Researcher: The target is a Staphylococcus pathogenicity island protein: MKQQNKKEVQELPEEHRHVLNEIINAPNKHITRDKLVMKLGKPQSYTRTINAIISELILKYGYIIGSTRRNGYYLCESNEDIDKAIYTLQSLNGGIFRRIEVLKKAKQNK

The starting antibody Fv, with heavy (HC) and light (LC) chains each numbered sequentially, is: VH: QVQLVQSGAEVKKPGSSVKVSCKASGYTFTSDPMHWVRQAPGQGLEWMGWIRPGNGNTQYNEKFKGRVTITADKSTSTAYMELSSLRSEDTAVYYCARADDDIKYWGQGTTVTVSS VL: DIQMTQSPSSLSASVGDRVTITCKASQNIYDDVAWYQQKPGKAPKSLISSASTLQSGVPSRFSGSGSGTDFTLTISSLQPEDFATYFCQQSFSTHLTFGQGTKVEIK

Backbone model:
Amino acid sequence: MKQQNKKEVQELPEEHRHVLNEIINAPNKHITRDKLVMKLGKPQSYTRTINAIISELILKYGYIIGSTRRNGYYLCESNEDIDKAIYTLQSLNGGIFRRIEVLKKAKQNK
Amino acid sequence: QVQLVQSGAEVKKPGSSVKVSCKASGYTFTSDPMHWVRQAPGQGLEWMGWIRPGNGNTQYNEKFKGRVTITADKSTSTAYMELSSLRSEDTAVYYCARADDDIKYWGQGTTVTVSS
Amino acid sequence: DIQMTQSPSSLSASVGDRVTITCKASQNIYDDVAWYQQKPGKAPKSLISSASTLQSGVPSRFSGSGSGTDFTLTISSLQPEDFATYFCQQSFSTHLTFGQGTKVEIK
Repeated sequence: MKQQNKKEVQELPEEHRHVLNEIINAPNKHITRDKLVMKLGKPQSYTRTINAIISELILKYGYIIGSTRRNGYYLCESNEDIDKAIYTLQSLNGGIFRRIEVLKKAKQNK
Repeated sequence: QVQLVQSGAEVKKPGSSVKVSCKASGYTFTSDPMHWVRQAPGQGLEWMGWIRPGNGNTQYNEKFKGRVTITADKSTSTAYMELSSLRSEDTAVYYCARADDDIKYWGQGTTVTVSS
Repeated sequence: DIQMTQSPSSLSASVGDRVTITCKASQNIYDDVAWYQQKPGKAPKSLISSASTLQSGVPSRFSGSGSGTDFTLTISSLQPEDFATYFCQQSFSTHLTFGQGTKVEIK
């Protein structure tokens, strides 16, 4: 029995899919949080919701999304991208240091 | 340091295809989108599409949909643009361009002339 | 697709003149406009990004302004090397578009 996806079932909640699509379809490397909110047609108060959605995209759904303070979010498409994403997280509060160590080991791919 | 080196000029007959190459160096090829832009003689710039070499995702200008195919070879750090069913109005200089924060690094251009 | 309407299509100016080129978007694109300079036989050169951010190595006589739908490139004191064609470009959409260009002739 072959049941191909007539219309692909959404793995992501609708808002998560829209956020992800704006990141992966950006014509430049990065999209800033402010531009992401504007492109989604949301008020500026939505920036906190964007942070939560990005966190879930990474932690729950496994999309490797990096960020920078100045240039915004990007899909990691190389080891260099991942290294930069790790560096950004390491420059934050030490409370996430342990999680960064686990991710580094996963990148080494034993 | 960033360098985009394109293949040489081409003369083509109507109805044929052309494939232009763009070899990248001086940056991580898979990290940044690569754009293709053309310019007919005496005309403005016309965006054709982009590729994300890391995952192969592409976007195309609707004007060229069905005639343009953009690809990338990660092993050689080379992007390609193939335009099929060539017409005389496809005579142009074809550029590749790397986008990081914006489009600022351009190849030298490849002249494609379509004539019988 | 978002149309970028550039004006004028050409202009003549003297060295030292203030030159203004405008670009209108068919919809709100916020500040997602770049400006390029192109000399004959050469690839375009980036001048301005995000409507007003001057690119490294670009002379300070170049400036950009605007937001929403109306954008302006200004050359405060035209120099002989500024003879070129200038283009605006939007990157708000996944599908980029350019203005038609403005040819600046030194007279």

All structures and binding outcomes here are computed predictions, not measurements.

What happens with valine in place of HC Trp50, lysine in place of HC Gly54 and serine in place of HC Asn57?

Modeller: HC Trp50 rests against target Asn25 and Pro27, HC Gly54 grazes target Glu77, and HC Asn57 has no steady contact. The mutant ranks far lower, with no reliable pose. Losing the broad aromatic surface is a plausible cause, though the other edits may contribute.

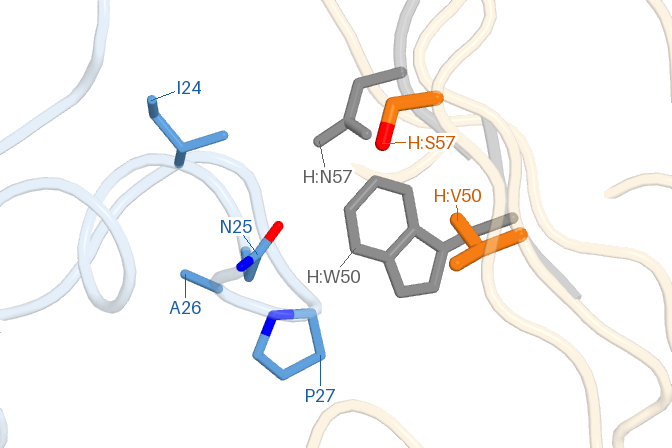
Valine in place of HC Trp50 and serine in place of HC Asn57, with old side chains gray, new ones orange and target Ile24 to Pro27 blue. Each close-up shows one of several predicted models, with close polar atoms joined by dashes; only those that persist from model to model count as bonds in the text.

Researcher: What about arginine in place of HC Thr30 and tryptophan in place of HC Asn57?

Modeller: The threonine brushes target Glu77 and Ser78, while the asparagine lacks a partner. The pair is predicted to be harmless but no help, so the template stays. Arginine hydrogen-bonds to the Glu77 backbone and tryptophan covers target Ile24 and Leu75, but HC Arg52 loses hydrogen bonds to the target backbone, perhaps cancelling the gain.

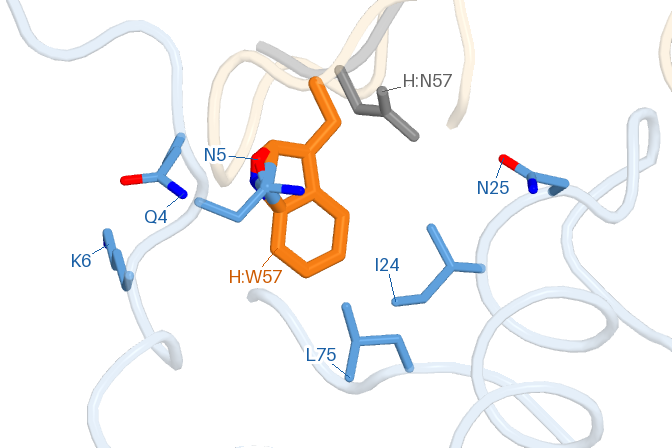
Tryptophan in place of HC Asn57, near target Ile24, Asn25 and Leu75.

Researcher: And lysine in place of HC Asn55, with valine in place of LC Tyr30?

Modeller: The asparagine skims target Leu75 and Glu77, and the tyrosine lies against target Met38. The modelled interaction gets stronger, and this becomes the template. Lysine meets target Ile24 and bonds to Glu77 through its own backbone, while valine touches target Lys35 as well as Met38. HC Asp32 also gains a salt bridge to target Lys29. Better packing at either edited site could be responsible.

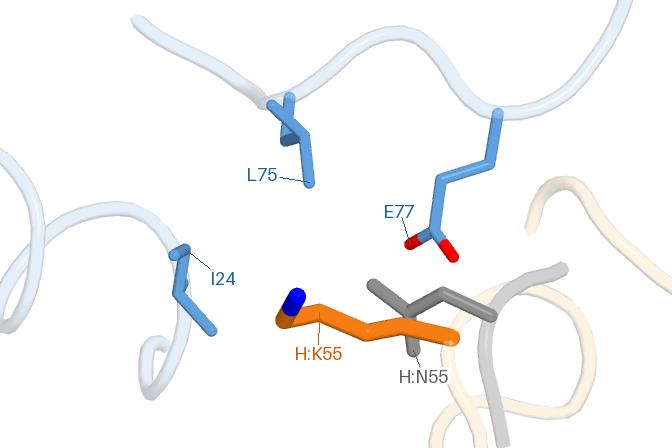
Lysine in place of HC Asn55, with target Ile24, Leu75 and Glu77.

Researcher: How do arginine in place of HC Ser31 and leucine in place of LC Phe92 fare?

Modeller: The serine hydrogen-bonds to target Ser78 and Asp81, and through its backbone to Lys29. The phenylalanine spans target Lys35, Met38 and Lys39. These edits are computed to be unfavorable. Arginine pairs with Asp81 but loses Ser78 and approaches the like charge of target Lys84, and leucine misses Met38. Either could account for the decline.

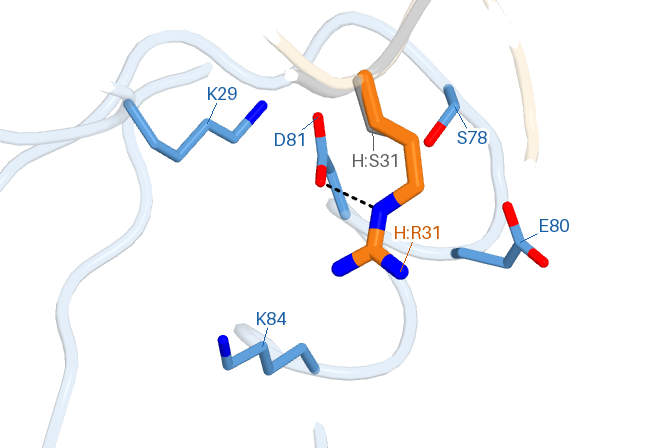
Arginine in place of HC Ser31, among target Lys29, Glu80, Asp81 and Lys84.

Researcher: What of glutamate in place of HC Pro33 and serine in place of HC Gly54?

Modeller: The proline sits against target Pro27 and Lys29, and the glycine just reaches Glu77. The modelled interaction gets much weaker. There is no dependable pose to explain why, though replacing proline or glycine can reshape a loop.

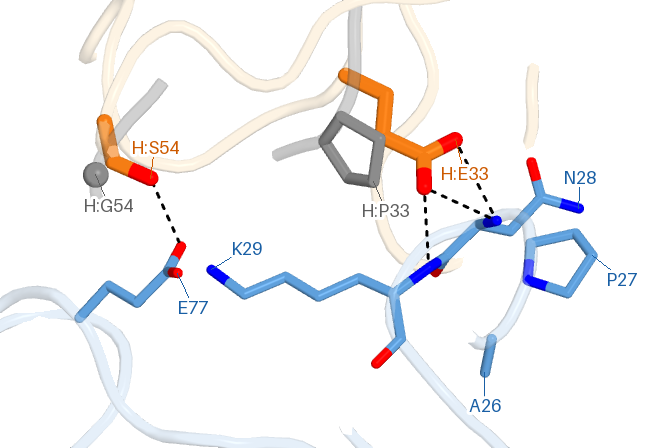
Glutamate in place of HC Pro33 and serine in place of HC Gly54, with target Pro27, Lys29 and Glu77.

Researcher: Asparagine in place of HC Arg52, and proline in place of LC Phe92?

Modeller: The arginine forms a salt bridge with target Glu77. The phenylalanine, besides packing, bonds to target Lys39 through its backbone. This mutant is predicted to be very harmful and cannot be placed with confidence. Asparagine lacks the charge and reach, and proline lacks the aromatic ring, so both chains may lose a foothold.

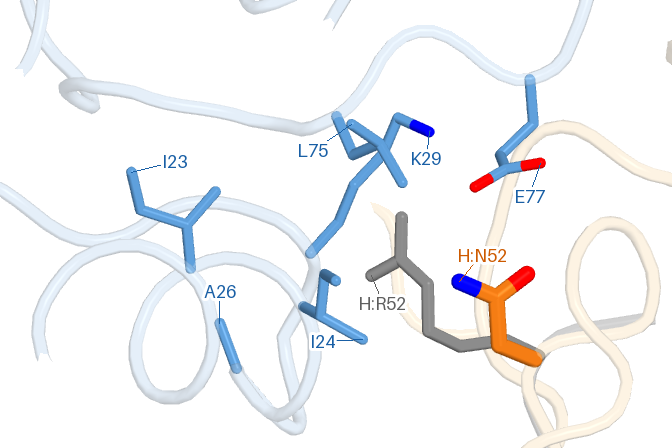
Asparagine in place of HC Arg52, with target Ile24, Ala26 and Glu77.

Researcher: What about tyrosine in place of HC Asp102, histidine in place of HC Ile103 and tyrosine in place of LC Asp32?

Modeller: Both HC residues graze target Asn28, and LC Asp32 pairs with target Lys35. The ranking is about unchanged, and the template stays. The HC replacements add no contacts of their own. LC Tyr32 leans on Lys35 and hydrogen-bonds to target Thr32, so the lost salt bridge appears replaceable.

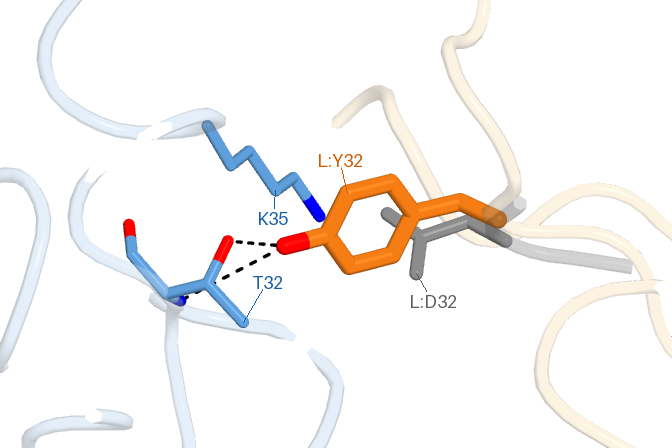
Tyrosine in place of LC Asp32, beside target Thr32 and Lys35.

Researcher: And histidine in place of HC Thr30, with tyrosine in place of HC Ser31?

Modeller: In this template the threonine bonds to the backbone of target Glu77, and the serine to target Lys29, Ser78 and Asp81. The mutant ranks much lower and has no trustworthy pose. Rings may fit poorly where small hydroxyl-bearing residues make close hydrogen bonds.

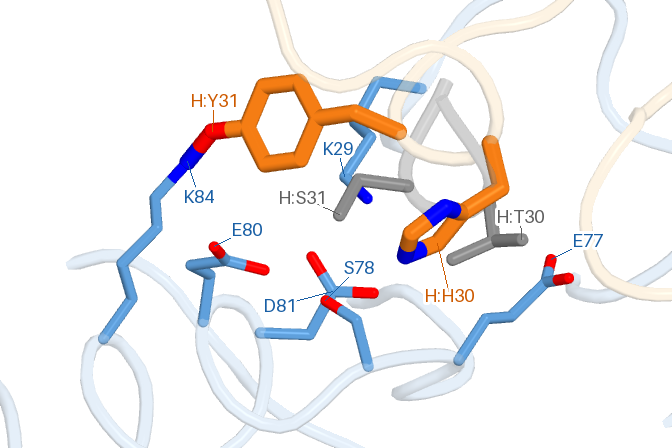
Histidine in place of HC Thr30 and tyrosine in place of HC Ser31, with target Glu77, Ser78 and Asp81.

Researcher: What comes of lysine in place of HC Arg52, isoleucine in place of HC Gly54 and threonine in place of HC Asp102?

Modeller: The arginine pairs with target Glu77, which the glycine skims, and the aspartate brushes target Asn28. The combination is computed to be strongly unfavorable. Lysine bonds to the backbones of target Ile24 and Ala26 but not to Glu77, isoleucine presses on target Glu77 and Ser78, and threonine stays marginal. HC Thr30 and HC Lys55 also lose their Glu77 bonds, suggesting that disruption there outweighs gains elsewhere.

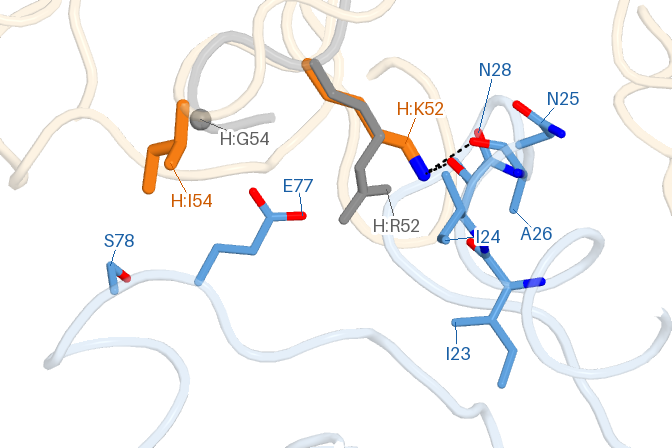
Lysine in place of HC Arg52 and isoleucine in place of HC Gly54, near target Ile24, Ala26, Glu77 and Ser78.

Researcher: Glutamine in place of HC Pro33, glutamine in place of HC Asp102 and aspartate in place of LC Thr53?

Modeller: The proline contacts target Pro27 and Lys29, while the others only graze target Asn28 and Arg70, respectively. The modelled interaction gets weaker. Yet HC Gln33 adds hydrogen bonds to the target backbone and LC Asp53 pairs with Arg70. HC Thr30 loses its bond to target Glu77, but the contacts explain little; proline's rigidity may matter.

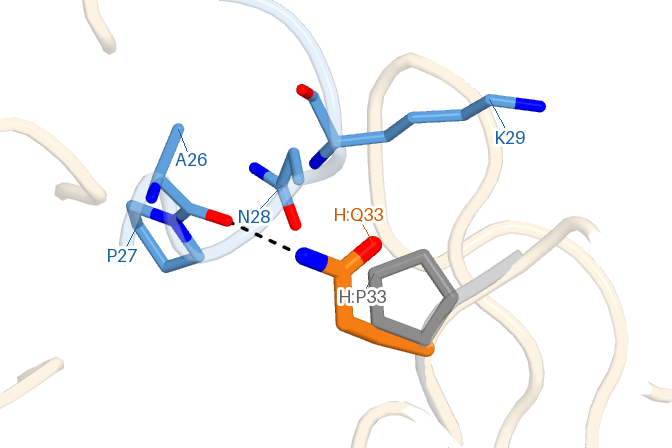
Glutamine in place of HC Pro33, alongside target Ala26 to Lys29.

Researcher: How about leucine in place of HC Asp100 and alanine in place of LC Asp32?

Modeller: HC Asp100 lightly touches target Asn28, Lys29, His30 and Lys84, and LC Asp32 has its salt bridge to Lys35. The edits are predicted to be helpful and enter the template. Leucine makes a backbone-to-backbone hydrogen bond with Lys29, alanine still touches Lys35, and HC Arg52 regains bonds to the backbones of target Ala26 and Asn28. Removing aspartates may lower the cost of shedding water, though neither edit is isolated.

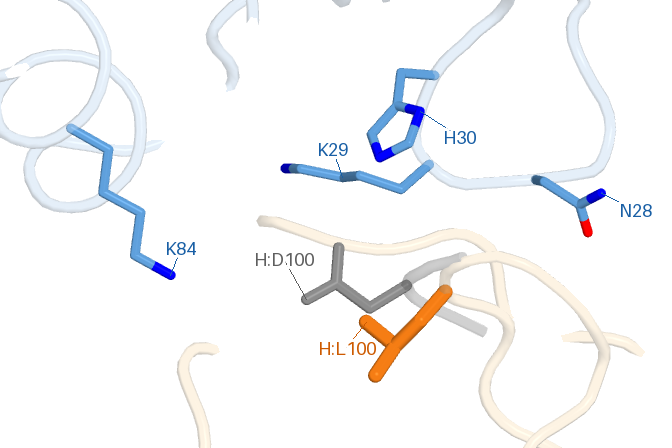
Leucine in place of HC Asp100, with target Asn28, Lys29, His30 and Lys84.

Researcher: What about serine in place of HC Ala99, phenylalanine in place of HC Lys104 and leucine in place of LC Phe92?

Modeller: The alanine skims target Pro27 to Lys29, the lysine has no steady partner, and LC Phe92 covers target Lys35, Met38 and Lys39. This mutant ranks lower. Serine bonds to Pro27 and Asn28, but HC Leu100 loses its Lys29 bond and LC Leu92 again misses Met38. That repeated loss casts suspicion on the LC edit without proving it responsible.

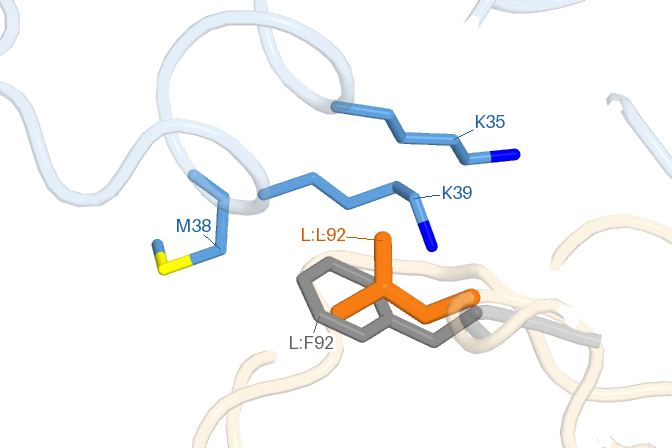
Leucine in place of LC Phe92, with target Lys35, Met38 and Lys39.

Researcher: And arginine in place of LC Asp31, aspartate in place of LC Ala32 and tyrosine in place of LC Ser93?

Modeller: LC Asp31 forms a salt bridge with target Lys35, which the alanine also touches, and the serine brushes target Pro27 and Lys39. The modelled interaction gets far weaker. LC Asp32 restores its bridge, but arginine finds no stable contact and tyrosine scarcely reaches Lys39. Reversing a charge near Lys35 is a likely contributor.

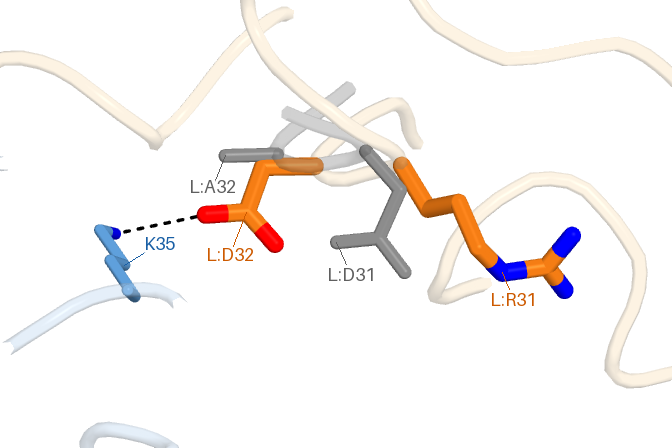
Arginine in place of LC Asp31 and aspartate in place of LC Ala32, near target Lys35.

Researcher: What happens with tyrosine in place of HC Asp32, serine in place of HC Ala99 and aspartate in place of HC Ile103?

Modeller: HC Asp32 pairs with target Lys29, the alanine grazes target Pro27 to Lys29, and the isoleucine brushes Asn28. The mutant is computed to be favorable and becomes the template. Tyrosine lies against Lys29, HC Ser99 and HC Asp102 hydrogen-bond to Asn28, and HC Asp103 makes no steady contact. Packing on lysine's carbon chain and satisfying asparagine's amide may both help, though the same serine also appears in a lower-ranked mutant.

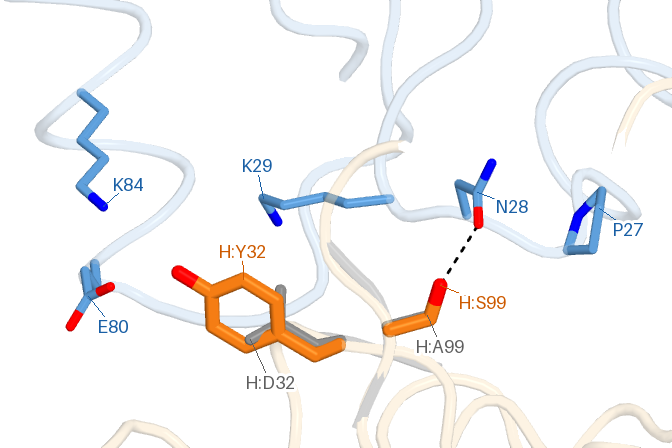
Tyrosine in place of HC Asp32 and serine in place of HC Ala99, beside target Pro27, Asn28 and Lys29.

Researcher: Tyrosine in place of HC Arg52, isoleucine in place of HC Ser99 and glycine in place of LC Phe92?

Modeller: The arginine holds target Glu77 and the backbones of Ile24, Ala26 and Asn28. The serine bonds to Asn28, and the phenylalanine covers target Lys35, Met38 and Lys39. The edits are predicted to be very harmful, leaving no credible pose, probably because charge, hydrogen bonding and packing go together.

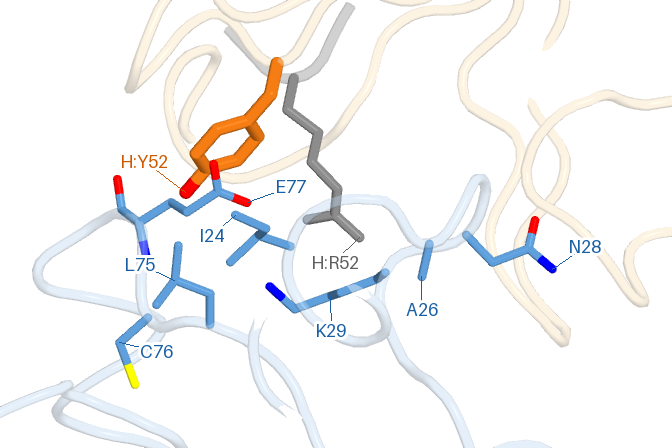
Tyrosine in place of HC Arg52, laid onto the template's pose near target Ile24, Ala26, Asn28 and Glu77.

Researcher: Which design ranks highest overall?

Modeller: The one carrying HC Tyr32, Lys55, Ser99, Leu100 and Asp103 with LC Val30 and Ala32. Its modelled interaction is far stronger than that of the start, and its sequence is: VH: QVQLVQSGAEVKKPGSSVKVSCKASGYTFTSYPMHWVRQAPGQGLEWMGWIRPGKGNTQYNEKFKGRVTITADKSTSTAYMELSSLRSEDTAVYYCARSLDDDKYWGQGTTVTVSS VL: DIQMTQSPSSLSASVGDRVTITCKASQNIVDAVAWYQQKPGKAPKSLISSASTLQSGVPSRFSGSGSGTDFTLTISSLQPEDFATYFCQQSFSTHLTFGQGTKVEIK

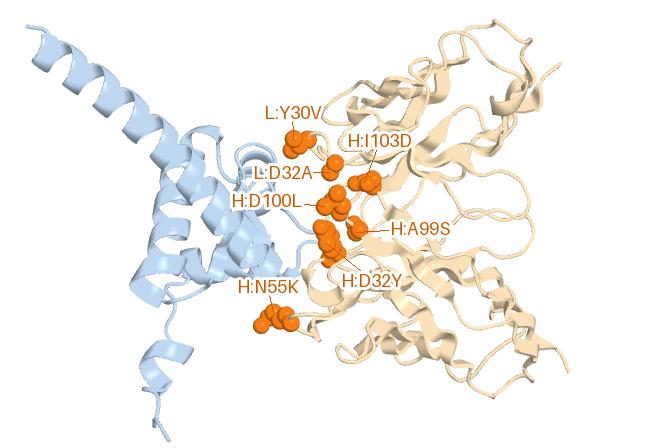
The final complex, with the target pale blue, the binder pale orange and side chains that differ from the start as orange spheres.

Researcher: What does this target want from a binder?

Modeller: The edits come in groups, so individual roles are inferred. The predictions favor enclosing target Ile24 to Lys29 with rings at HC Tyr32, Pro33, His35 and Trp50, a backbone bond from HC Leu100, and polar partners for target Asn28. HC Arg52 links that stretch to target Glu77, and the small HC Ser31 suits target Ser78 and Asp81. Around target Lys35, Met38 and Lys39, they favor aromatic LC Phe92, acidic LC Asp31 and compact LC Val30 and Ala32.

They disfavor mutants that replace HC Pro33, Trp50, Gly54 or LC Phe92, enlarge HC Ser31, make LC Asp31 positive, or exchange HC Arg52 even for lysine. An added salt bridge does not by itself promise a stronger predicted interaction.